The target was a probable inosine/xanthosine triphosphatase from the TACK group of archaea. The binding site centred on an exposed helix bearing both hydrophobic and charged side chains, and extended over neighbouring strands and loops.

Target sequence: MLVVVGTLNPSKIEGVRRAFTRVFGGAEVLGVKVEGLKPQPVGIDEIVEGARKRALYASSRQDADFAVGVEAGIIPVGGHALDVQAAYIVSRMGEESVGFSPGFPLPRRFVEPLYRGVYSELEEVADSYFGTENIGERGGVIRLLSKGRVTREDLSYYATLMALIPFENRELYFKPG

Starting minibinder, 75 residues: MTDEELVEAIKEAGRKAKSQKDLDRYVDLYSEAKDRGALTRDQVREFLDRFRALARKLERRDGDRDRDRDRRDDR

Co-folded model of the target and the binder:
């Protein structure tokens, strides 16, 4: 089983690999670069759109059984800003699904500079505040904020695992009628 | 725009696409149709086949783009 993922981010790739291994017993997982996406999606529609585009463009770069896009973004809800990941899956047959990670709240001091355009993406703000480099490839800001209890890989794993549910129940989700 | 008009717009976009911008518009129209449930299984397959063919042709032309920008967007 071959899975192509529309990212070069190792945490996202490994999260996807864990989910496919959990459901199917194993998979070869390859990451590919996808360009031209928004640097910081805000709102459910932008996050899902980014994940879908990543999956679609990945499917063009590699002939695979599944193409997966994972996109992180911010959901403003109830006066809070939640960071979530969406996983979007396209099968070779054109069946499509989406799933989300658990969301976690972001500090206002991280979100306001993103909204004002001072920083282009959350990882820049987090790296500046914590004095780290490339935190998104080293467990993500969630690893630091959760004190090591949850990593970016864990979130990508759960998002992908949720998106795989229809493929475990194909007749229920994909049958005509 | 009706679902039928949207489906026709998708087909037209696929036929006319010549640039990365055109390809992104093609995907955006497809995404709208998916959100509405406006596509048959055959139409989804037609889109995917055509989209993959177009994307492969265009990737060679755009190979001098900044390759590292996307890594910083992946939180």
């Amino acid at each position: 089983m071959l899975v192509v993922v529309g990212t070069l981010n190792p945490s996202k790739i490994e999260g996807v690999r864990r989910a496919f291994t959990r459901v199917f017993g194993g998979a070869e997982v390859l990451g590919v670069k996808v360009e031209g996406l928004k640097p910081q999606p805000v709102g459910i529609d932008e996050i899902v759109e980014g994940a879908r585009k990543r999956a679609l463009y990945a499917s063009s770069r590699q002939d695979a059984d599944f193409a997966v896009g994972v996109e992180a973004g911010i959901i403003p809800v109830g006066g809070h800003a939640l960071d979530v990941q969406a996983a979007y899956i396209v099968s070779r047959m054109g069946e499509e699904s989406v799933g989300f990670s658990p969301g976690f709240p972001l500090p206002r001091r991280f979100v306001e500079p993103l909204y004002r355009g001072v920083y282009s993406e959350l990882e820049e703000v987090a790296d500046s505040y914590f004095g780290t480099e490339n935190i998104g490839e080293r467990g993500g800001v969630i690893r630091l904020l959760s004190k090591g209890r949850v990593t970016r890989e864990d979130l990508s794993y759960y998002a992908t695992l949720m998106a795989l549910i229809p493929f475990e129940n194909r007749e229920l989700y994909f049958k005509p009628g | 725009m009706t679902d039928e008009e949207l489906v026709e717009a998708i087909k037209e976009a696929g036929r006319k696409a010549k640039s990365q911008k055109d390809l992104d518009r093609y995907v955006d129209l497809y995404s709208e149709a998916k959100d509405r449930g406006a596509l048959t299984r055959d139409q989804v397959r037609e889109f995917l086949d055509r989209f993959r063919a177009l994307a492969r042709k265009l990737e060679r032309r755009d190979g001098d783009r900044d390759r590292d920008r996307d890594r910083r967007d992946d939180r």

All structures and effects on binding were computed from models of the complex, not measured. In the starting model, binder helices 2 and 3 lay against the target helix carrying Arg52, Lys53, Leu56 and Tyr57, while the charged C-terminal tail reached a separate polar patch. Each trial introduced mutations into the best binder so far, called the parent.

In trial 1, Phe51→Ile and Glu59→Tyr greatly reduced predicted binding. In helix 3 of the parent, Phe51 had rested on target Leu56 and Tyr57, and Glu59 had formed a salt bridge with target Arg61. The variant could not be placed reliably, so its contacts were unknown. Removing both an aromatic packing surface and a complementary charge was a plausible cause.

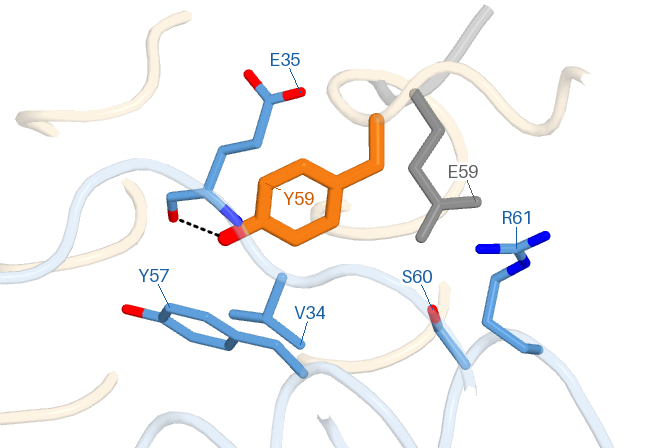
Glu59→Tyr near target Tyr57, Ser60 and Arg61, with the old side chain gray, the new one orange and target residues blue. In every panel, a dashed line is a polar contact in that particular model; the text counts only contacts that most of the models share.

Trial 2 combined Ser31→Asn with Arg65→Met, and predicted affinity decreased. Ser31, in helix 2, had packed against and hydrogen-bonded to target Arg52. Asparagine maintained hydrogen bonding there and also reached target Glu49. In the tail, methionine gave up the salt bridge from Arg65 to target Glu35. Binder Lys34 and Val44 also lost their packing on target Glu96 and Gly94, respectively, suggesting a poorer fit along the strand.

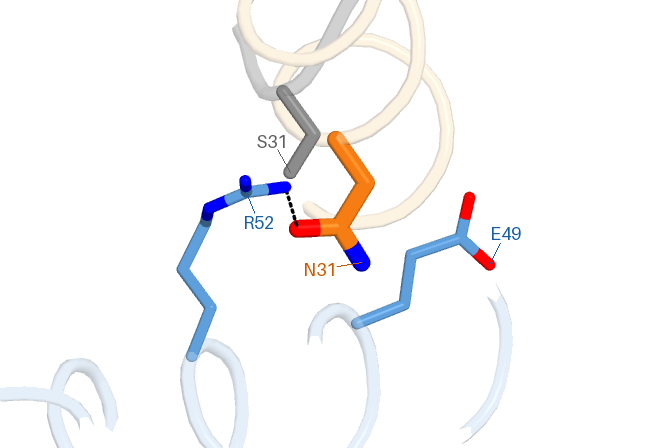
Ser31→Asn beside target Glu49 and Arg52.

Asp24→Ser and Ala55→Lys, in trial 3, were predicted to destabilize the complex severely. Asp24 in helix 2 had hydrogen-bonded to target Tyr57, while Ala55 in helix 3 had only grazed target Ser60. No dependable binding mode emerged. Serine may have been too short for the hydrogen bond, or lysine too bulky for the space beside the target helix.

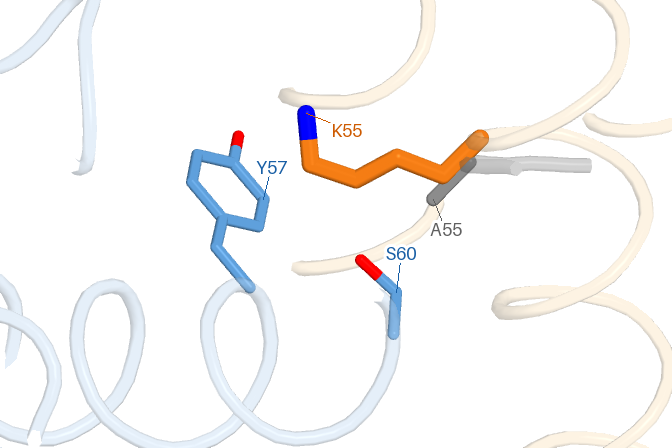
Ala55→Lys with target Tyr57 and Ser60.

With Phe51→His and Arg72→Glu in trial 4, predicted affinity decreased sharply. The variant's position on the target was uncertain. Histidine offered a smaller, more polar ring to target Leu56 and Tyr57, probably a poor substitute for phenylalanine. The tail mutation also put a negative charge where Arg72 had lightly touched target Glu121.

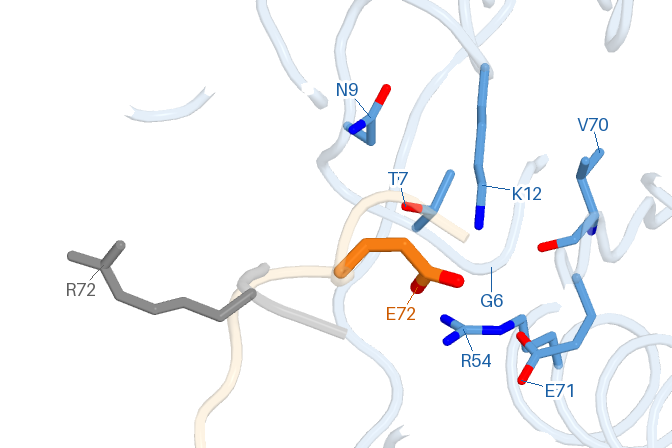
Arg72→Glu, with the variant superimposed on the parent's pose, near target Thr7, Lys12 and Arg54.

Trial 5 introduced Leu23→Ile and Tyr30→Ile into helix 2 and strongly reduced predicted binding. Leu23 had packed against target Tyr57, and Tyr30 had spanned target Leu56 and Glu96, hydrogen-bonding to the latter. The variant gave no reliable complex. Isoleucine branches close to the backbone and lacks the reach of tyrosine, so either mutation could have disturbed the fit.

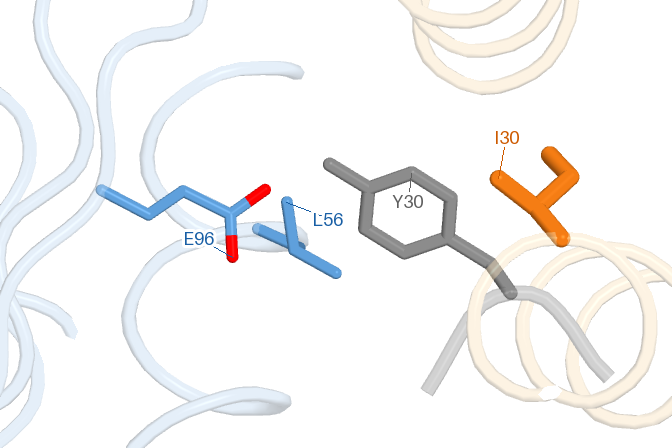
Tyr30→Ile with target Leu56 and Glu96.

In trial 6, Lys34→Glu and Leu48→Trp caused a large decrease in predicted affinity. Lys34 in helix 2 had formed a salt bridge with target Glu96, and Leu48 in helix 3 had lain against target Val90. New contacts could not be assigned, but repulsion between the glutamates and crowding by the indole ring were both reasonable explanations.

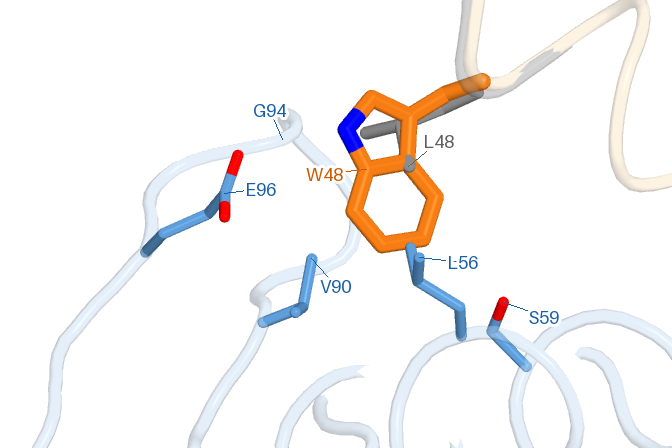
Leu48→Trp among target Leu56, Val90, Gly94 and Glu96.

Val27→Ala and Arg56→Lys reduced predicted binding in trial 7. Val27 in helix 2 had packed against target Lys53, which alanine scarcely reached. In helix 3, lysine did not reproduce the hydrogen bond from Arg56 to the backbone of target Ser60. The salt bridge from binder Arg65 to target Glu35 also disappeared. Both mutations preserved chemical character, so lost reach may have been responsible.

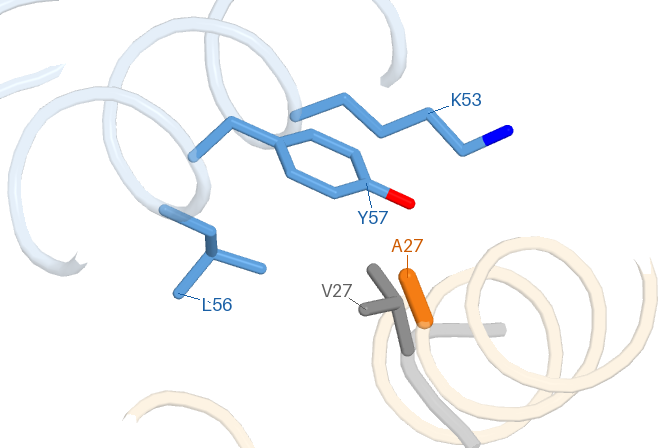
Val27→Ala facing target Lys53, Leu56 and Tyr57.

Trial 8 paired Val44→Phe with Leu48→Asp, and predicted binding was greatly reduced. These helix 3 residues had packed against target Gly94 and Val90, respectively. The variant had no well-defined placement. A phenyl ring may not have fitted so near the target backbone, and aspartate would be costly to bury against valine.

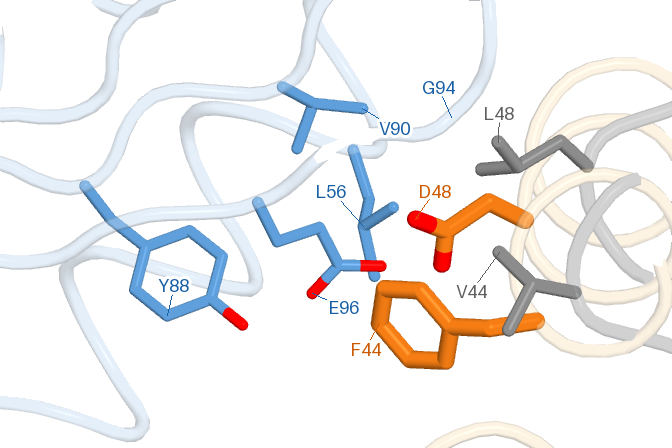
Val44→Phe and Leu48→Asp, with the variant overlaid on the parent's pose, near target Leu56, Val90 and Gly94.

In trial 9, Ser31→Asp and Arg41→Gly were predicted to destabilize the complex markedly. Asp31 gained a salt bridge to target Arg52 but also sat near the like charge of target Glu49, which may have offset that gain. Glycine removed the packing of Arg41 on target Pro176 and may have loosened helix 3. Binder Lys34, Val44 and Arg65 lost contacts as well.

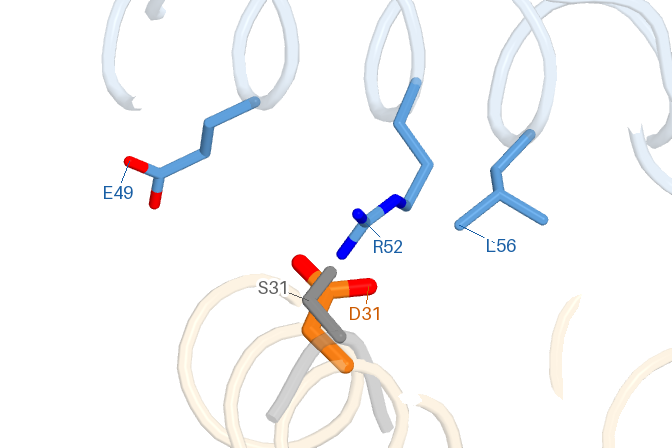
Ser31→Asp with target Glu49, Arg52 and Leu56.

Tyr30→Phe and Phe51→Tyr, in trial 10, sharply decreased predicted affinity. One mutation removed the hydroxyl available to bond with target Glu96, and the other added a hydroxyl to the ring lying on target Leu56 and Tyr57. That patch may not have accommodated an extra polar group, although without a trustworthy model the cause remained open.

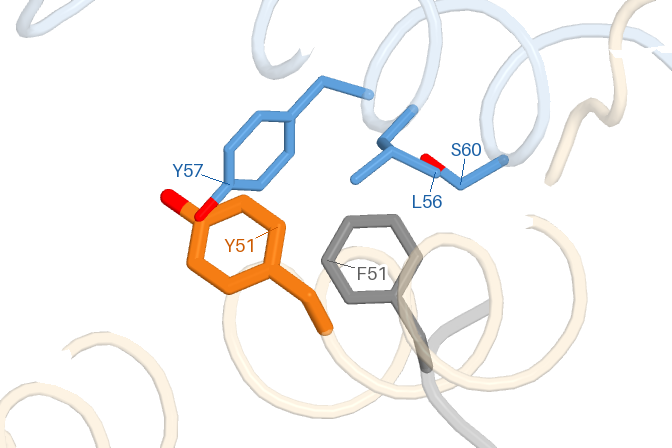
Phe51→Tyr, with the variant superimposed on the parent's pose, beside target Leu56, Tyr57 and Ser60.

Trial 11 combined Phe51→Ile with Asp68→Gln, and predicted binding was again far lower. No reliable arrangement was found. Because Asp68 in the tail had only brushed target Lys33, loss of the phenyl ring from target Leu56 and Tyr57 was the likelier cause, consistent with trial 1, though it was not tested alone.

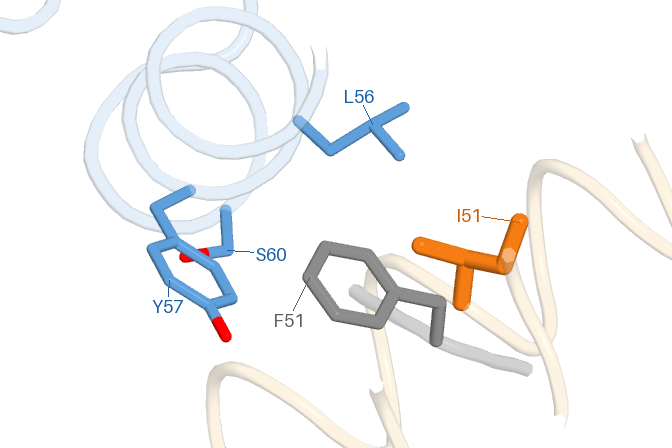
Phe51→Ile against target Leu56, Tyr57 and Ser60.

In trial 12, Val7→Ile and Asp64→Gly increased predicted affinity, and this variant replaced the starting design as parent. Neither position 7 in helix 1 nor position 64 in the tail made a persistent target contact before or after mutation. Binder Tyr30 lost its hydrogen bond to target Glu96, and binder Arg65 its salt bridge to target Glu35, so neither interaction appeared essential. The contacts did not explain the gain; altered internal packing or tail flexibility was possible.

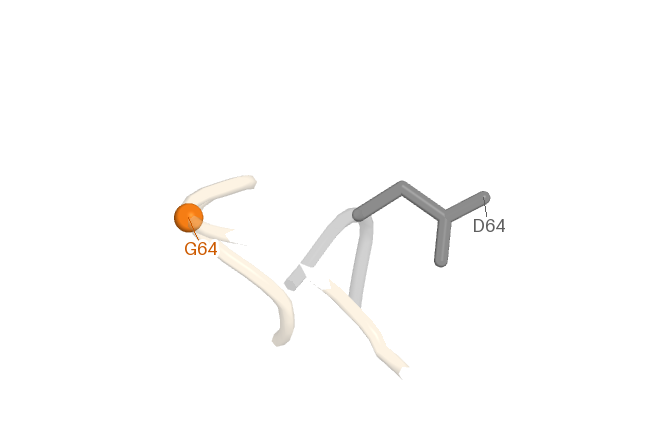
Asp64→Gly, with the old binder overlaid on the new pose and no target residue close enough to draw.

Ala17→Val and Ser31→Met, in trial 13, were predicted to stabilize the complex, and both were carried forward. Position 17, in a loop, remained without steady target contact. Methionine exchanged the serine hydrogen bond for packing across target Arg52, Lys53 and Leu56. Its flexible, nonpolar chain probably suited the leucine and the aliphatic stems of the basic residues, although a contribution from Val17 could not be excluded. Hydrogen bonds to target Tyr57 from binder Gln20 and the Asp24 backbone were lost.

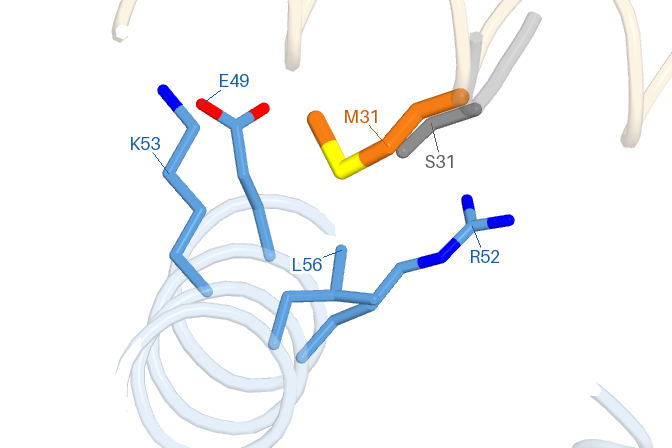
Ser31→Met among target Glu49, Arg52, Lys53 and Leu56.

Trial 14 added Tyr30→Ala and Arg45→Glu to the new parent and greatly reduced predicted binding. Tyr30 had by then made only light contact with target Leu56 and Glu96, and alanine made no lasting contact. Arg45 in helix 3 had packed against target Met93, which glutamate hardly touched. Binder Val44 also lost its packing on target Gly94. Weaker packing along this edge apparently outweighed a regained salt bridge between binder Lys34 and target Glu96.

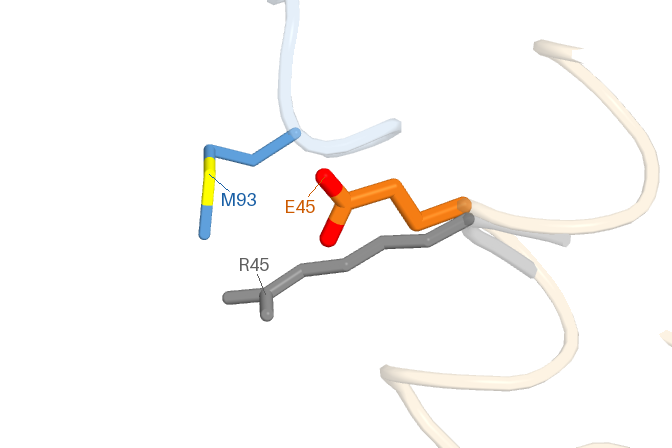
Arg45→Glu beside target Met93.

With Asp24→Asn and Arg45→Asn in trial 15, predicted affinity decreased. Asn24 retained a hydrogen bond to target Tyr57, whereas Asn45 largely lost contact with target Met93. In the tail, Asp66 and Asp73 gained salt bridges to target Lys33 and Arg54, respectively, though Asp66 also approached acidic target Glu35. Together with trial 14, this suggested that the long arginine side chain was useful for covering the methionine.

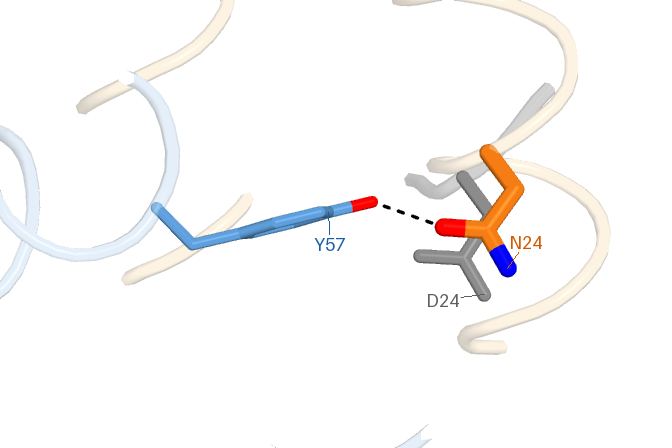
Asp24→Asn beside target Tyr57.

In trial 16, Asp35→Ser and Phe51→Tyr were predicted to destabilize the complex strongly. Asp35 in helix 2 had formed a salt bridge with target Arg52, and Phe51 had packed against target Leu56, Tyr57 and Ser60. The variant could not be positioned with confidence. The missing charge, the added hydroxyl or both may have been responsible.

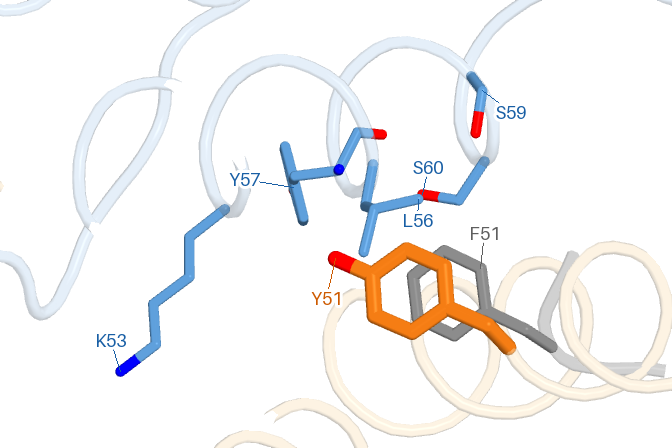
Phe51→Tyr with target Leu56, Tyr57, Ser59 and Ser60.

Val44→His and Leu48→Ala, in trial 17, produced a large decrease in predicted affinity. Val44 had packed against target Gly94, while Leu48 had loosely contacted target Leu56, Val90, Ser91, Arg92 and Gly94. No dependable complex was obtained. As in trial 8, a ring at position 44 may have crowded the strand, and a shorter residue at 48 may have left a gap.

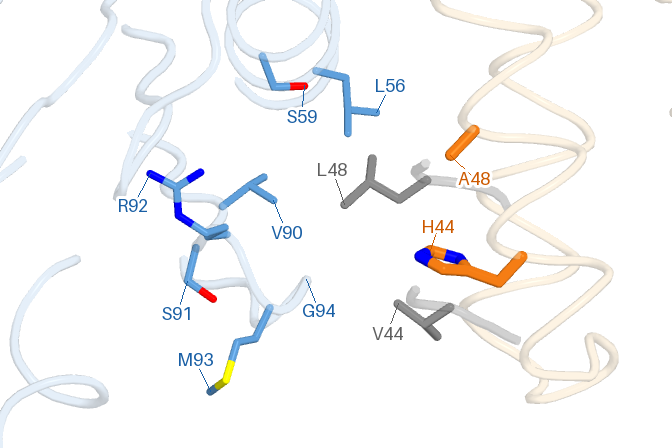
Leu48→Ala and Val44→His near target Leu56, Val90, Met93 and Gly94.

The best design was that of trial 13, carrying Val7→Ile, Ala17→Val, Ser31→Met and Asp64→Gly. Its predicted binding was greatly improved over the start, and its interface was modelled with confidence.

Final sequence: MTDEELIEAIKEAGRKVKSQKDLDRYVDLYMEAKDRGALTRDQVREFLDRFRALARKLERRDGGRDRDRDRRDDR

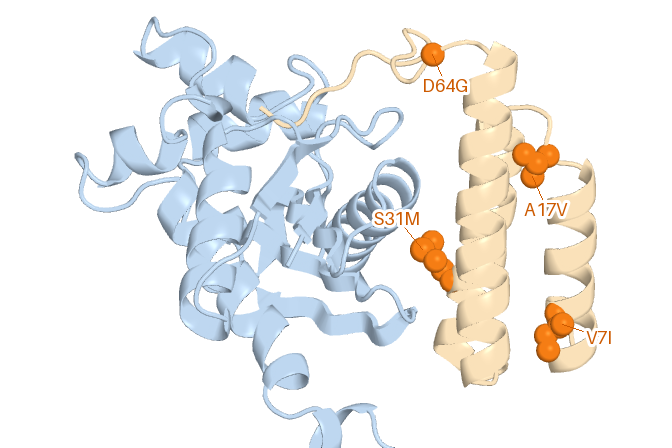
The whole final complex, with the target pale blue, the binder pale orange and side chains that differ from the start as orange spheres.

Overall, the predictions favored nonpolar coverage of the target helix: binder Phe51 on target Leu56, Tyr57 and Ser60, binder Leu23 and Val27 on target Tyr57, and binder Met31 across target Arg52, Lys53 and Leu56. Along target Val90 to Gly94, they favored a compact Val44, a long Arg45 and a medium-sized aliphatic Leu48 in the binder. Around this core, binder Asp28, Asp35 and Glu59 paired with target Lys53, Arg52 and Arg61, respectively. Binder Asp24 hydrogen-bonded to target Tyr57, and Asp74 in the tail engaged target Lys12 and Arg54.

The predictions disfavored variants with isoleucine, histidine or tyrosine at binder position 51, rings at 44, much larger, smaller or charged residues at 48, shorter side chains at 27, 30 or 45, or new acidic groups facing target Glu49 or Glu96. Because mutations were always made in pairs, these preferences for individual positions remained inferences.